Student: How can a nanobody grip a site where small nonpolar side chains and aromatic rings lie among charged groups and backbone that water can hydrogen-bond to? The target is a glutaredoxin from Vibrionaceae.

Target: MKRITLYMGPRCPHCEAAKAYLDKKGLRYRVVDTATPKGKKLLAATGSRGVPVICIGDTTLRGFSPKAVEKALKGE

Starting nanobody: QVQLQESGGGSVQAGGSLKLSCAASGRTFSNYVIGWFRQAPGQDREFVATILTDGSTFYADSVKGRFTISRDNAKNTGYLQMNSLKPEDTAVYYCAAERAGGGGGYSSEIYWGQGTQVTVSS

Co-folded model of the target and the binder:
Amino acid sequence: MKRITLYMGPRCPHCEAAKAYLDKKGLRYRVVDTATPKGKKLLAATGSRGVPVICIGDTTLRGFSPKAVEKALKGE
Amino acid sequence: QVQLQESGGGSVQAGGSLKLSCAASGRTFSNYVIGWFRQAPGQDREFVATILTDGSTFYADSVKGRFTISRDNAKNTGYLQMNSLKPEDTAVYYCAAERAGGGGGYSSEIYWGQGTQVTVSS
């Protein structure tokens, strides 16, 4: 029951892949829209300059990889 | 630099099929994620499909089961097979290429084609 936050921007192929993956797995997640001033600030606070960023519990993933997401969900 | 050119658009009756191509020049496509987006008049550009470098595919709910994204890295070309077309699919379709492995590659590393019109008549 780890919290998942997806930071994404518009017209971003990797972001859309990440979103579709999370939906396919039936996972609940929050989306931060980095096109907004608030979203840009929140993205910067993760230490990343780009999207997607996926926070799973205390883990911050830069970019999207199904394998990395699965590992972070298991706590490995 | 990657330059992208879409082709294969046109007019078709509802229920018909079209296959779009996205030809890349300048660099090898194998290190890029390929995406298709579309924009109808008065609407924002919306996601259609993405294929990752490992061949994994992802689709918008509105096109699942009808559209198939693929790639041929030897030809530096991505494809979007569109079946069972509906009038709602009418839009300009854009190919996008984004470098894999760059965690942000955000707006400065995403390359776009000029678009190809798809018109579906009822």

Tutor: Every structure and effect here is predicted; none comes from measurement. Numbering is sequential along each chain, not by an antibody scheme. Substituted residues are always the binder's, and the partners they touch are the target's.

Student: What comes of lysine in place of Gly103 and serine in place of Gly104?

Tutor: Both CDR3 glycines graze target Val51, and Gly104 also grazes Gly50. The variant is predicted to bind better and becomes the parent sequence. Lys103 only brushes Arg62, Ser104 has no steady partner, and binder Thr50 leaves Pro13, so the contacts don't explain the gain.

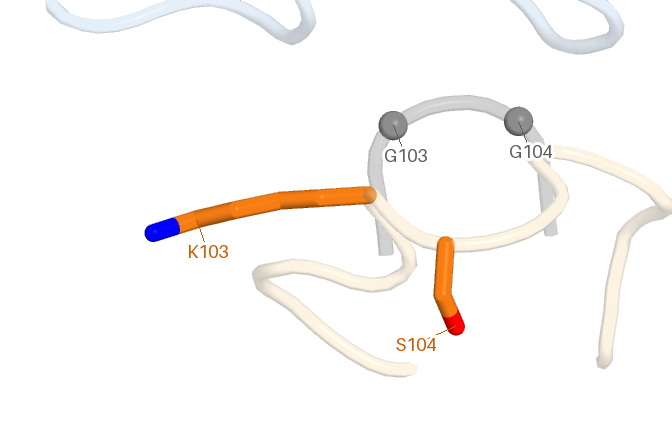
Lysine and serine in place of Gly103 and Gly104, with old side chains gray, new ones orange and target residues blue, though none is near enough to appear here. In every panel, a dashed line is a polar contact in that particular model; the discussion ignores those that don't recur across predictions.

Student: And tryptophan in place of Gly35, with tyrosine in place of Phe58?

Tutor: Gly35 skims Pro13, while Phe58 in CDR2 rests against Ala17, Ala20, Tyr21 and Phe64. This pair is expected to hurt badly. No reliable complex emerges; tryptophan may be too bulky, though either substitution could be responsible.

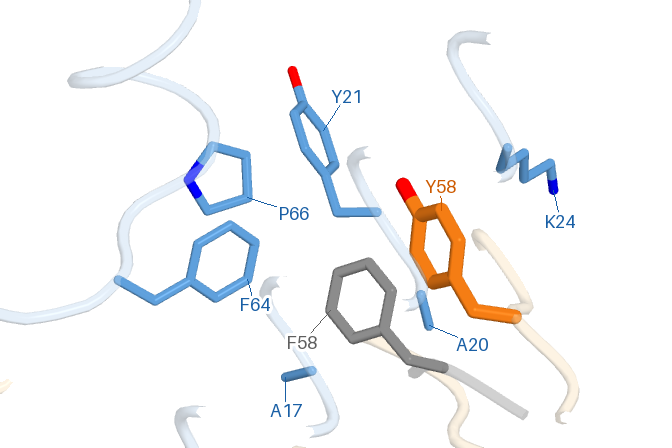
Tyrosine in place of Phe58, near target Ala17, Ala20, Tyr21 and Phe64.

Student: What about tyrosine in place of Phe58 with serine in place of Ala100?

Tutor: Phe58 covers that same patch, and Ala100 has no lasting contact. The variant is predicted to bind worse. Tyr58 keeps the ring's partners and Ser100 brushes His14, but binder Tyr106 loses Gly50. Burying tyrosine's hydroxyl may be costly, though its effect isn't isolated.

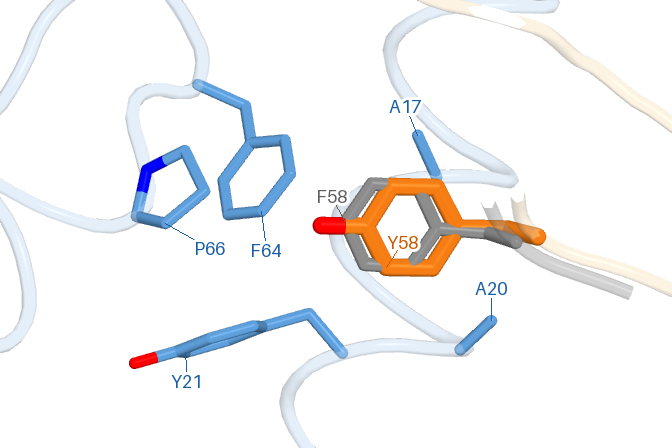
Tyrosine in place of Phe58, beside target Ala17, Tyr21 and Phe64.

Student: Suppose we have tyrosine in place of Thr50, leucine in place of Ala96 and aspartate in place of Glu98?

Tutor: Thr50 touches Ala17, Ala96 grazes Pro13, and Glu98 lies against Pro13 and His14, hydrogen-bonding to the latter's backbone. Together these are expected to hurt greatly. The pose becomes uncertain, perhaps because the larger side chains crowd the target helix.

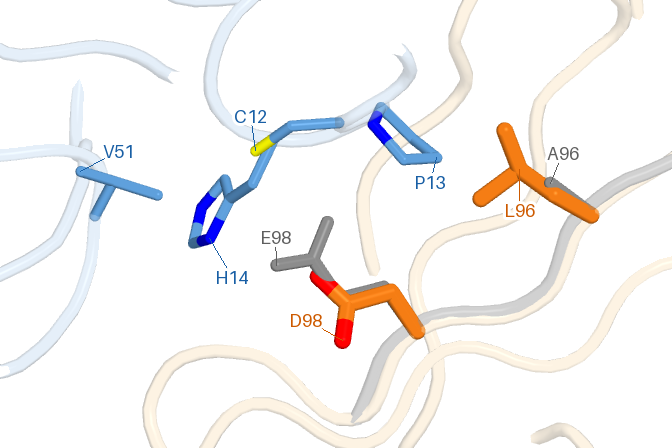
Aspartate and leucine in place of Glu98 and Ala96, overlaid on the earlier pose near target Pro13 and His14.

Student: And methionine in place of Glu98 alone?

Tutor: That removes the CDR3 carboxylate beside Pro13 and His14. The variant is predicted to bind better and becomes the parent sequence. Met98 gives up the hydrogen bond but keeps both neighbors and adds Cys12. Binder Ala96 and Thr50 settle against Pro13, with Thr50 also bonding to its backbone. A flexible, nonpolar chain probably suits this spot better than a charge that must shed water.

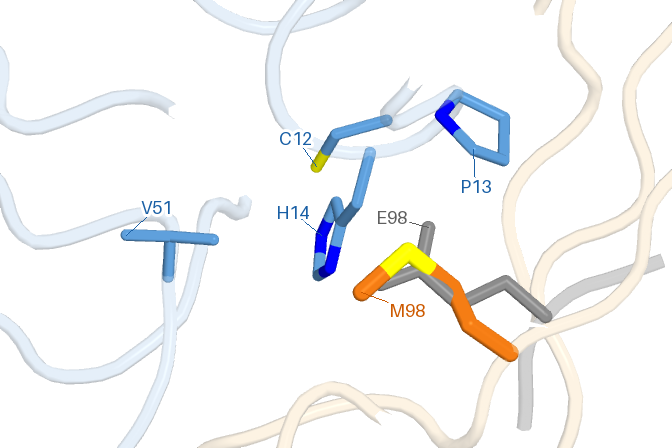
Methionine in place of Glu98, with target Cys12, Pro13 and His14.

Student: How about glycine in place of Leu52 and aspartate in place of Gly105?

Tutor: Leu52 leans on Phe64, and Gly105's backbone hydrogen-bonds to Arg49. This variant is predicted to bind far worse. It has no dependable pose; lost nonpolar contact or a less pliable CDR3 could be why.

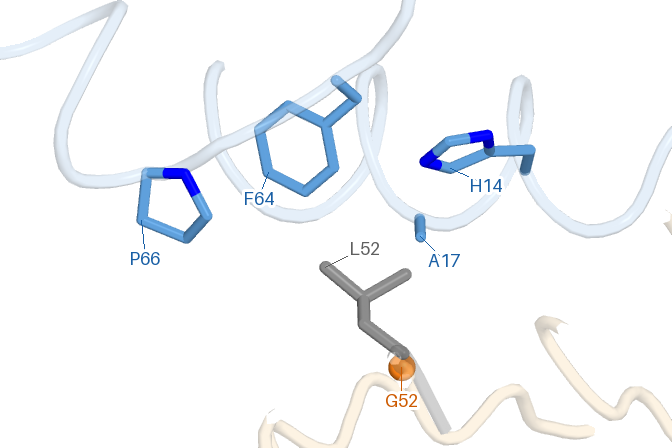
Glycine in place of Leu52, near target Phe64 and Pro66.

Student: What of methionine in place of Thr50, tyrosine in place of Leu52 and proline in place of Gly102?

Tutor: Thr50 holds Pro13 and Ala17, Leu52 meets Phe64, and Gly102 pairs backbones with Arg62. The combination is expected to hurt severely, and its placement is unclear. Proline lacks a backbone hydrogen donor, and the bigger CDR2 residues may not fit.

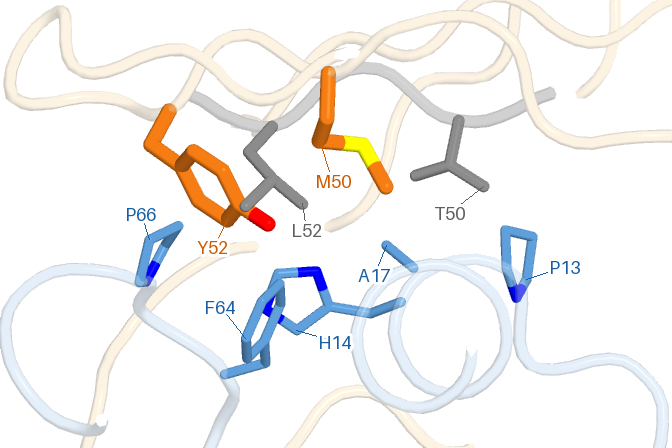
Tyrosine and methionine in place of Leu52 and Thr50, near target Pro13, Ala17 and Phe64.

Student: And just isoleucine in place of Phe58?

Tutor: Phe58 spans Ala17, Ala20, Tyr21 and Phe64. With isoleucine, the nanobody is predicted to bind far worse and finds no convincing pose. Hydrophobicity alone seems insufficient without the ring's reach and flat face.

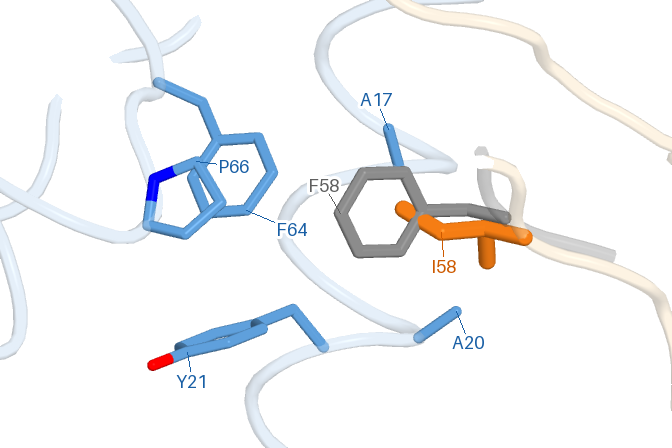
Isoleucine in place of Phe58, with target Ala17, Ala20, Tyr21 and Phe64.

Student: What does valine in place of Tyr106 do?

Tutor: Tyr106 lies on Gly50 and Val51, hydrogen-bonding to both backbones. The variant is predicted to bind about as well, so the parent sequence stays. Val106 touches both without those bonds and adds Arg62, while binder Ser108 loses its Gly50 contact and Val51 bond. Gains and losses may cancel.

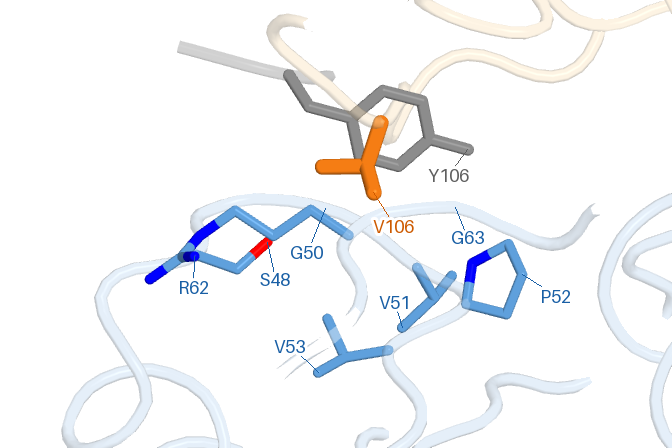
Valine in place of Tyr106, near target Gly50, Val51 and Arg62.

Student: And valine in place of Thr50, leucine in place of Ser56 and glutamine in place of Ser108?

Tutor: Thr50 contacts Pro13 and Ala17, Ser56 skims Pro66, and Ser108 meets Gly50 and Val51. These are expected neither to help nor to hurt appreciably, and aren't kept. Val50 retains the packing without the hydrogen bond, Leu56 rests on Pro66, and Gln108 preserves serine's contacts. Binder Ala96 loses Pro13, so this looks like an even trade.

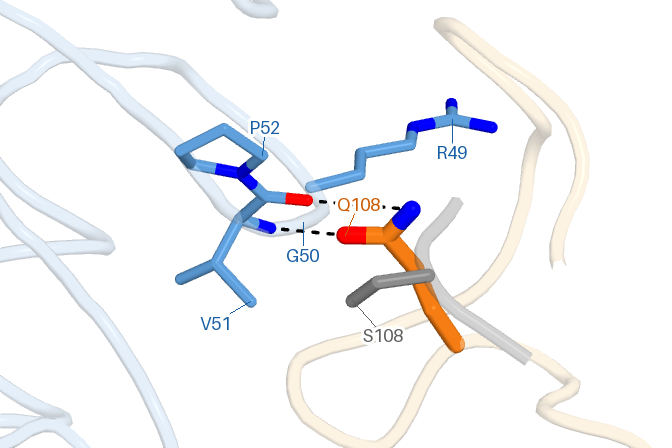
Glutamine in place of Ser108, beside target Gly50 and Val51.

Student: What about isoleucine in place of Val33, valine in place of Thr50 and alanine in place of Phe58?

Tutor: Val33 touches Pro13 and His14, Thr50 touches Pro13 and Ala17, and Phe58 covers the patch around Tyr21. The variant is predicted to bind far worse, with no trustworthy pose. Since Val50 is tolerated in the previous variant, the missing ring is a likelier cause, though Ile33 may contribute.

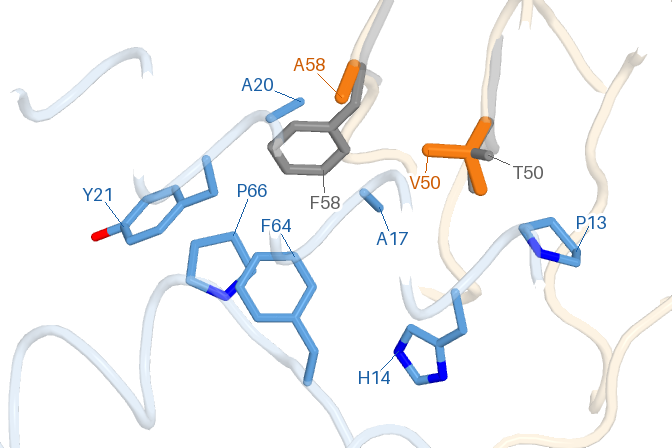
Alanine and valine in place of Phe58 and Thr50, overlaid on the earlier pose near target Pro13, Ala17 and Tyr21.

Student: Then lysine in place of Gly102, glycine in place of Ser104 and valine in place of Tyr106?

Tutor: Gly102 pairs backbones with Arg62, Ser104 has no regular partner, and Tyr106 holds Gly50 and Val51. This set is expected to help, and it enters the parent sequence. Lys102 lets go, but Gly104 pairs backbones with Phe64, and Val106 meets Gly50, Val51 and Arg62. Binder Ser107 takes over from Ser108 in bonding to Val51's backbone. Valine alone changes little, so the gain may come from the loop resettling as a whole.

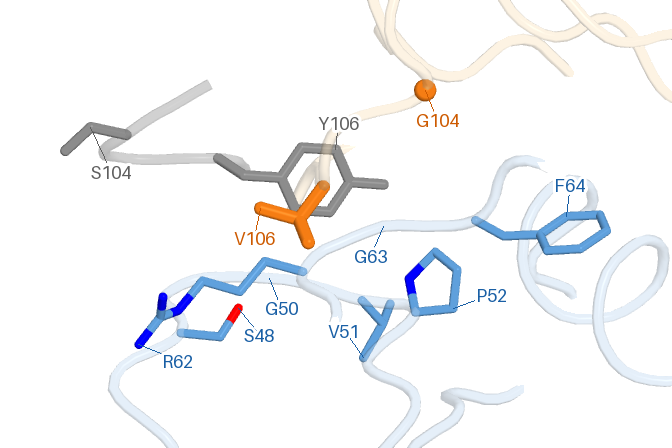
Valine and glycine in place of Tyr106 and Ser104, near target Gly50, Val51, Arg62 and Phe64.

Student: How does tyrosine in place of Phe58 fare with leucine in place of Gly105?

Tutor: Phe58 occupies its usual patch, and Gly105's backbone now bonds to His14. The pair is expected to hurt a great deal. Tyr58 keeps its partners, but Leu105 shifts to Arg62, and binder Val106 and Ser107 lose their holds on Val51. Leucine may distort the loop, adding to any cost of the hydroxyl.

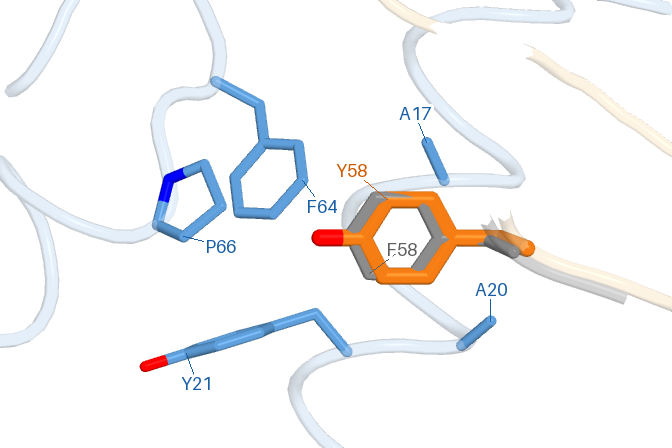
Tyrosine in place of Phe58, among target Ala20, Tyr21 and Phe64.

Student: And leucine in place of Val33, methionine in place of Tyr59 and isoleucine in place of Met98?

Tutor: Val33 and Met98 share Pro13 and His14, Met98 also reaches Cys12, and Tyr59 grazes Ala20. This variant is predicted to bind far worse. No clear pose results, possibly because altered branching spoils the fit around Pro13.

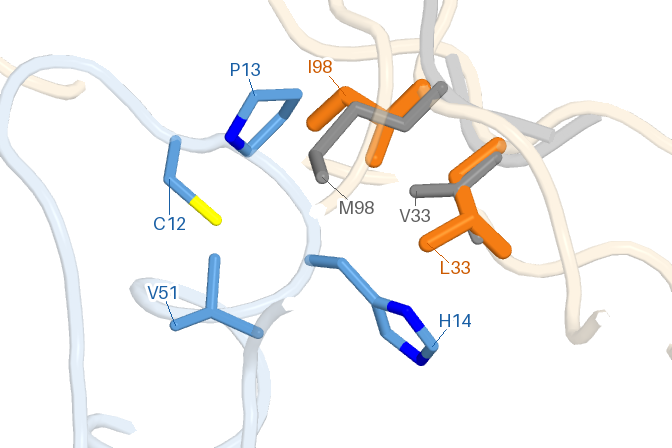
Isoleucine and leucine in place of Met98 and Val33, overlaid on the earlier pose near target Cys12, Pro13 and His14.

Student: What about tyrosine in place of Phe58 with arginine in place of Met98?

Tutor: Phe58 sits by Tyr21 and Phe64, and Met98 covers Cys12 through His14. These substitutions are expected to hurt sharply, and the complex is unresolved. Burying arginine's charge is a plausible penalty, but tyrosine may share the blame.

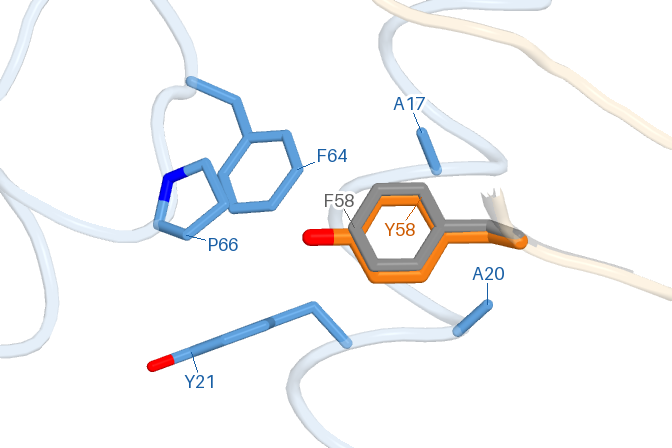
Tyrosine in place of Phe58, overlaid on the earlier pose near target Tyr21 and Phe64.

Student: And isoleucine in place of Phe58 in this parent sequence?

Tutor: The ring still touches Ala17, Ala20, Tyr21 and Phe64. Again the variant is predicted to bind far worse. Ile58 reaches only Ala17, and binder Thr50 loses its packing against Pro13, suggesting that isoleucine is too short to span the patch.

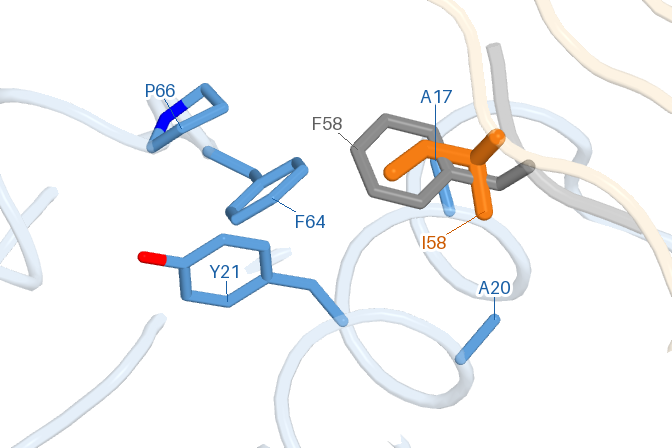
Isoleucine in place of Phe58, near target Ala17, Ala20, Tyr21 and Phe64.

Student: Which design comes out best?

Tutor: The one carrying Met98, Lys102, Lys103 and Val106, with Gly104 restored. It is predicted to bind far better than the start, with a confidently modelled interface.

Best design: QVQLQESGGGSVQAGGSLKLSCAASGRTFSNYVIGWFRQAPGQDREFVATILTDGSTFYADSVKGRFTISRDNAKNTGYLQMNSLKPEDTAVYYCAAMRAGKKGGVSSEIYWGQGTQVTVSS

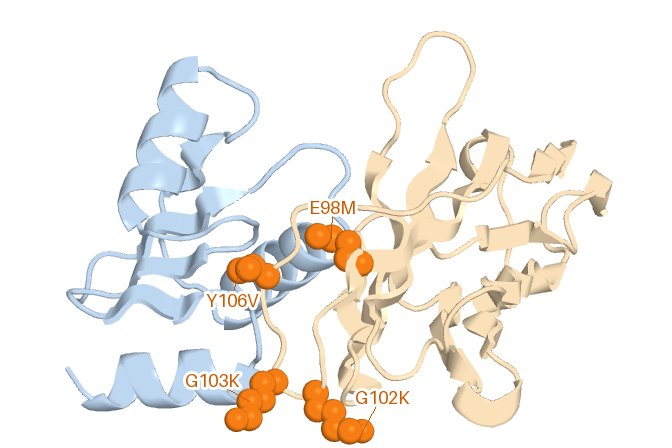
The whole final complex, with the target pale blue, the binder pale orange and side chains that differ from the start as orange spheres.

Student: So what does this target want from a binder?

Tutor: The predictions favor phenylalanine at binder position 58, across target Ala17, Ala20, Tyr21 and Phe64, and methionine at 98, against Cys12, Pro13 and His14. Modestly sized binder residues Val33, Thr50, Leu52 and Ala96 fill in around them. Framework Phe37, Arg45, Phe47 and Trp112 between them cover target Arg11 and Glu16, though no variant tests them.

In CDR3, they favor glycines at 104 and 105 and backbone hydrogen bonds to target Phe64, His14 and Val51, with valine sufficient at 106. They disfavor replacing Phe58 and, less certainly because those substitutions come in groups, putting charge or extra bulk around target Pro13 or a side chain at binder position 105.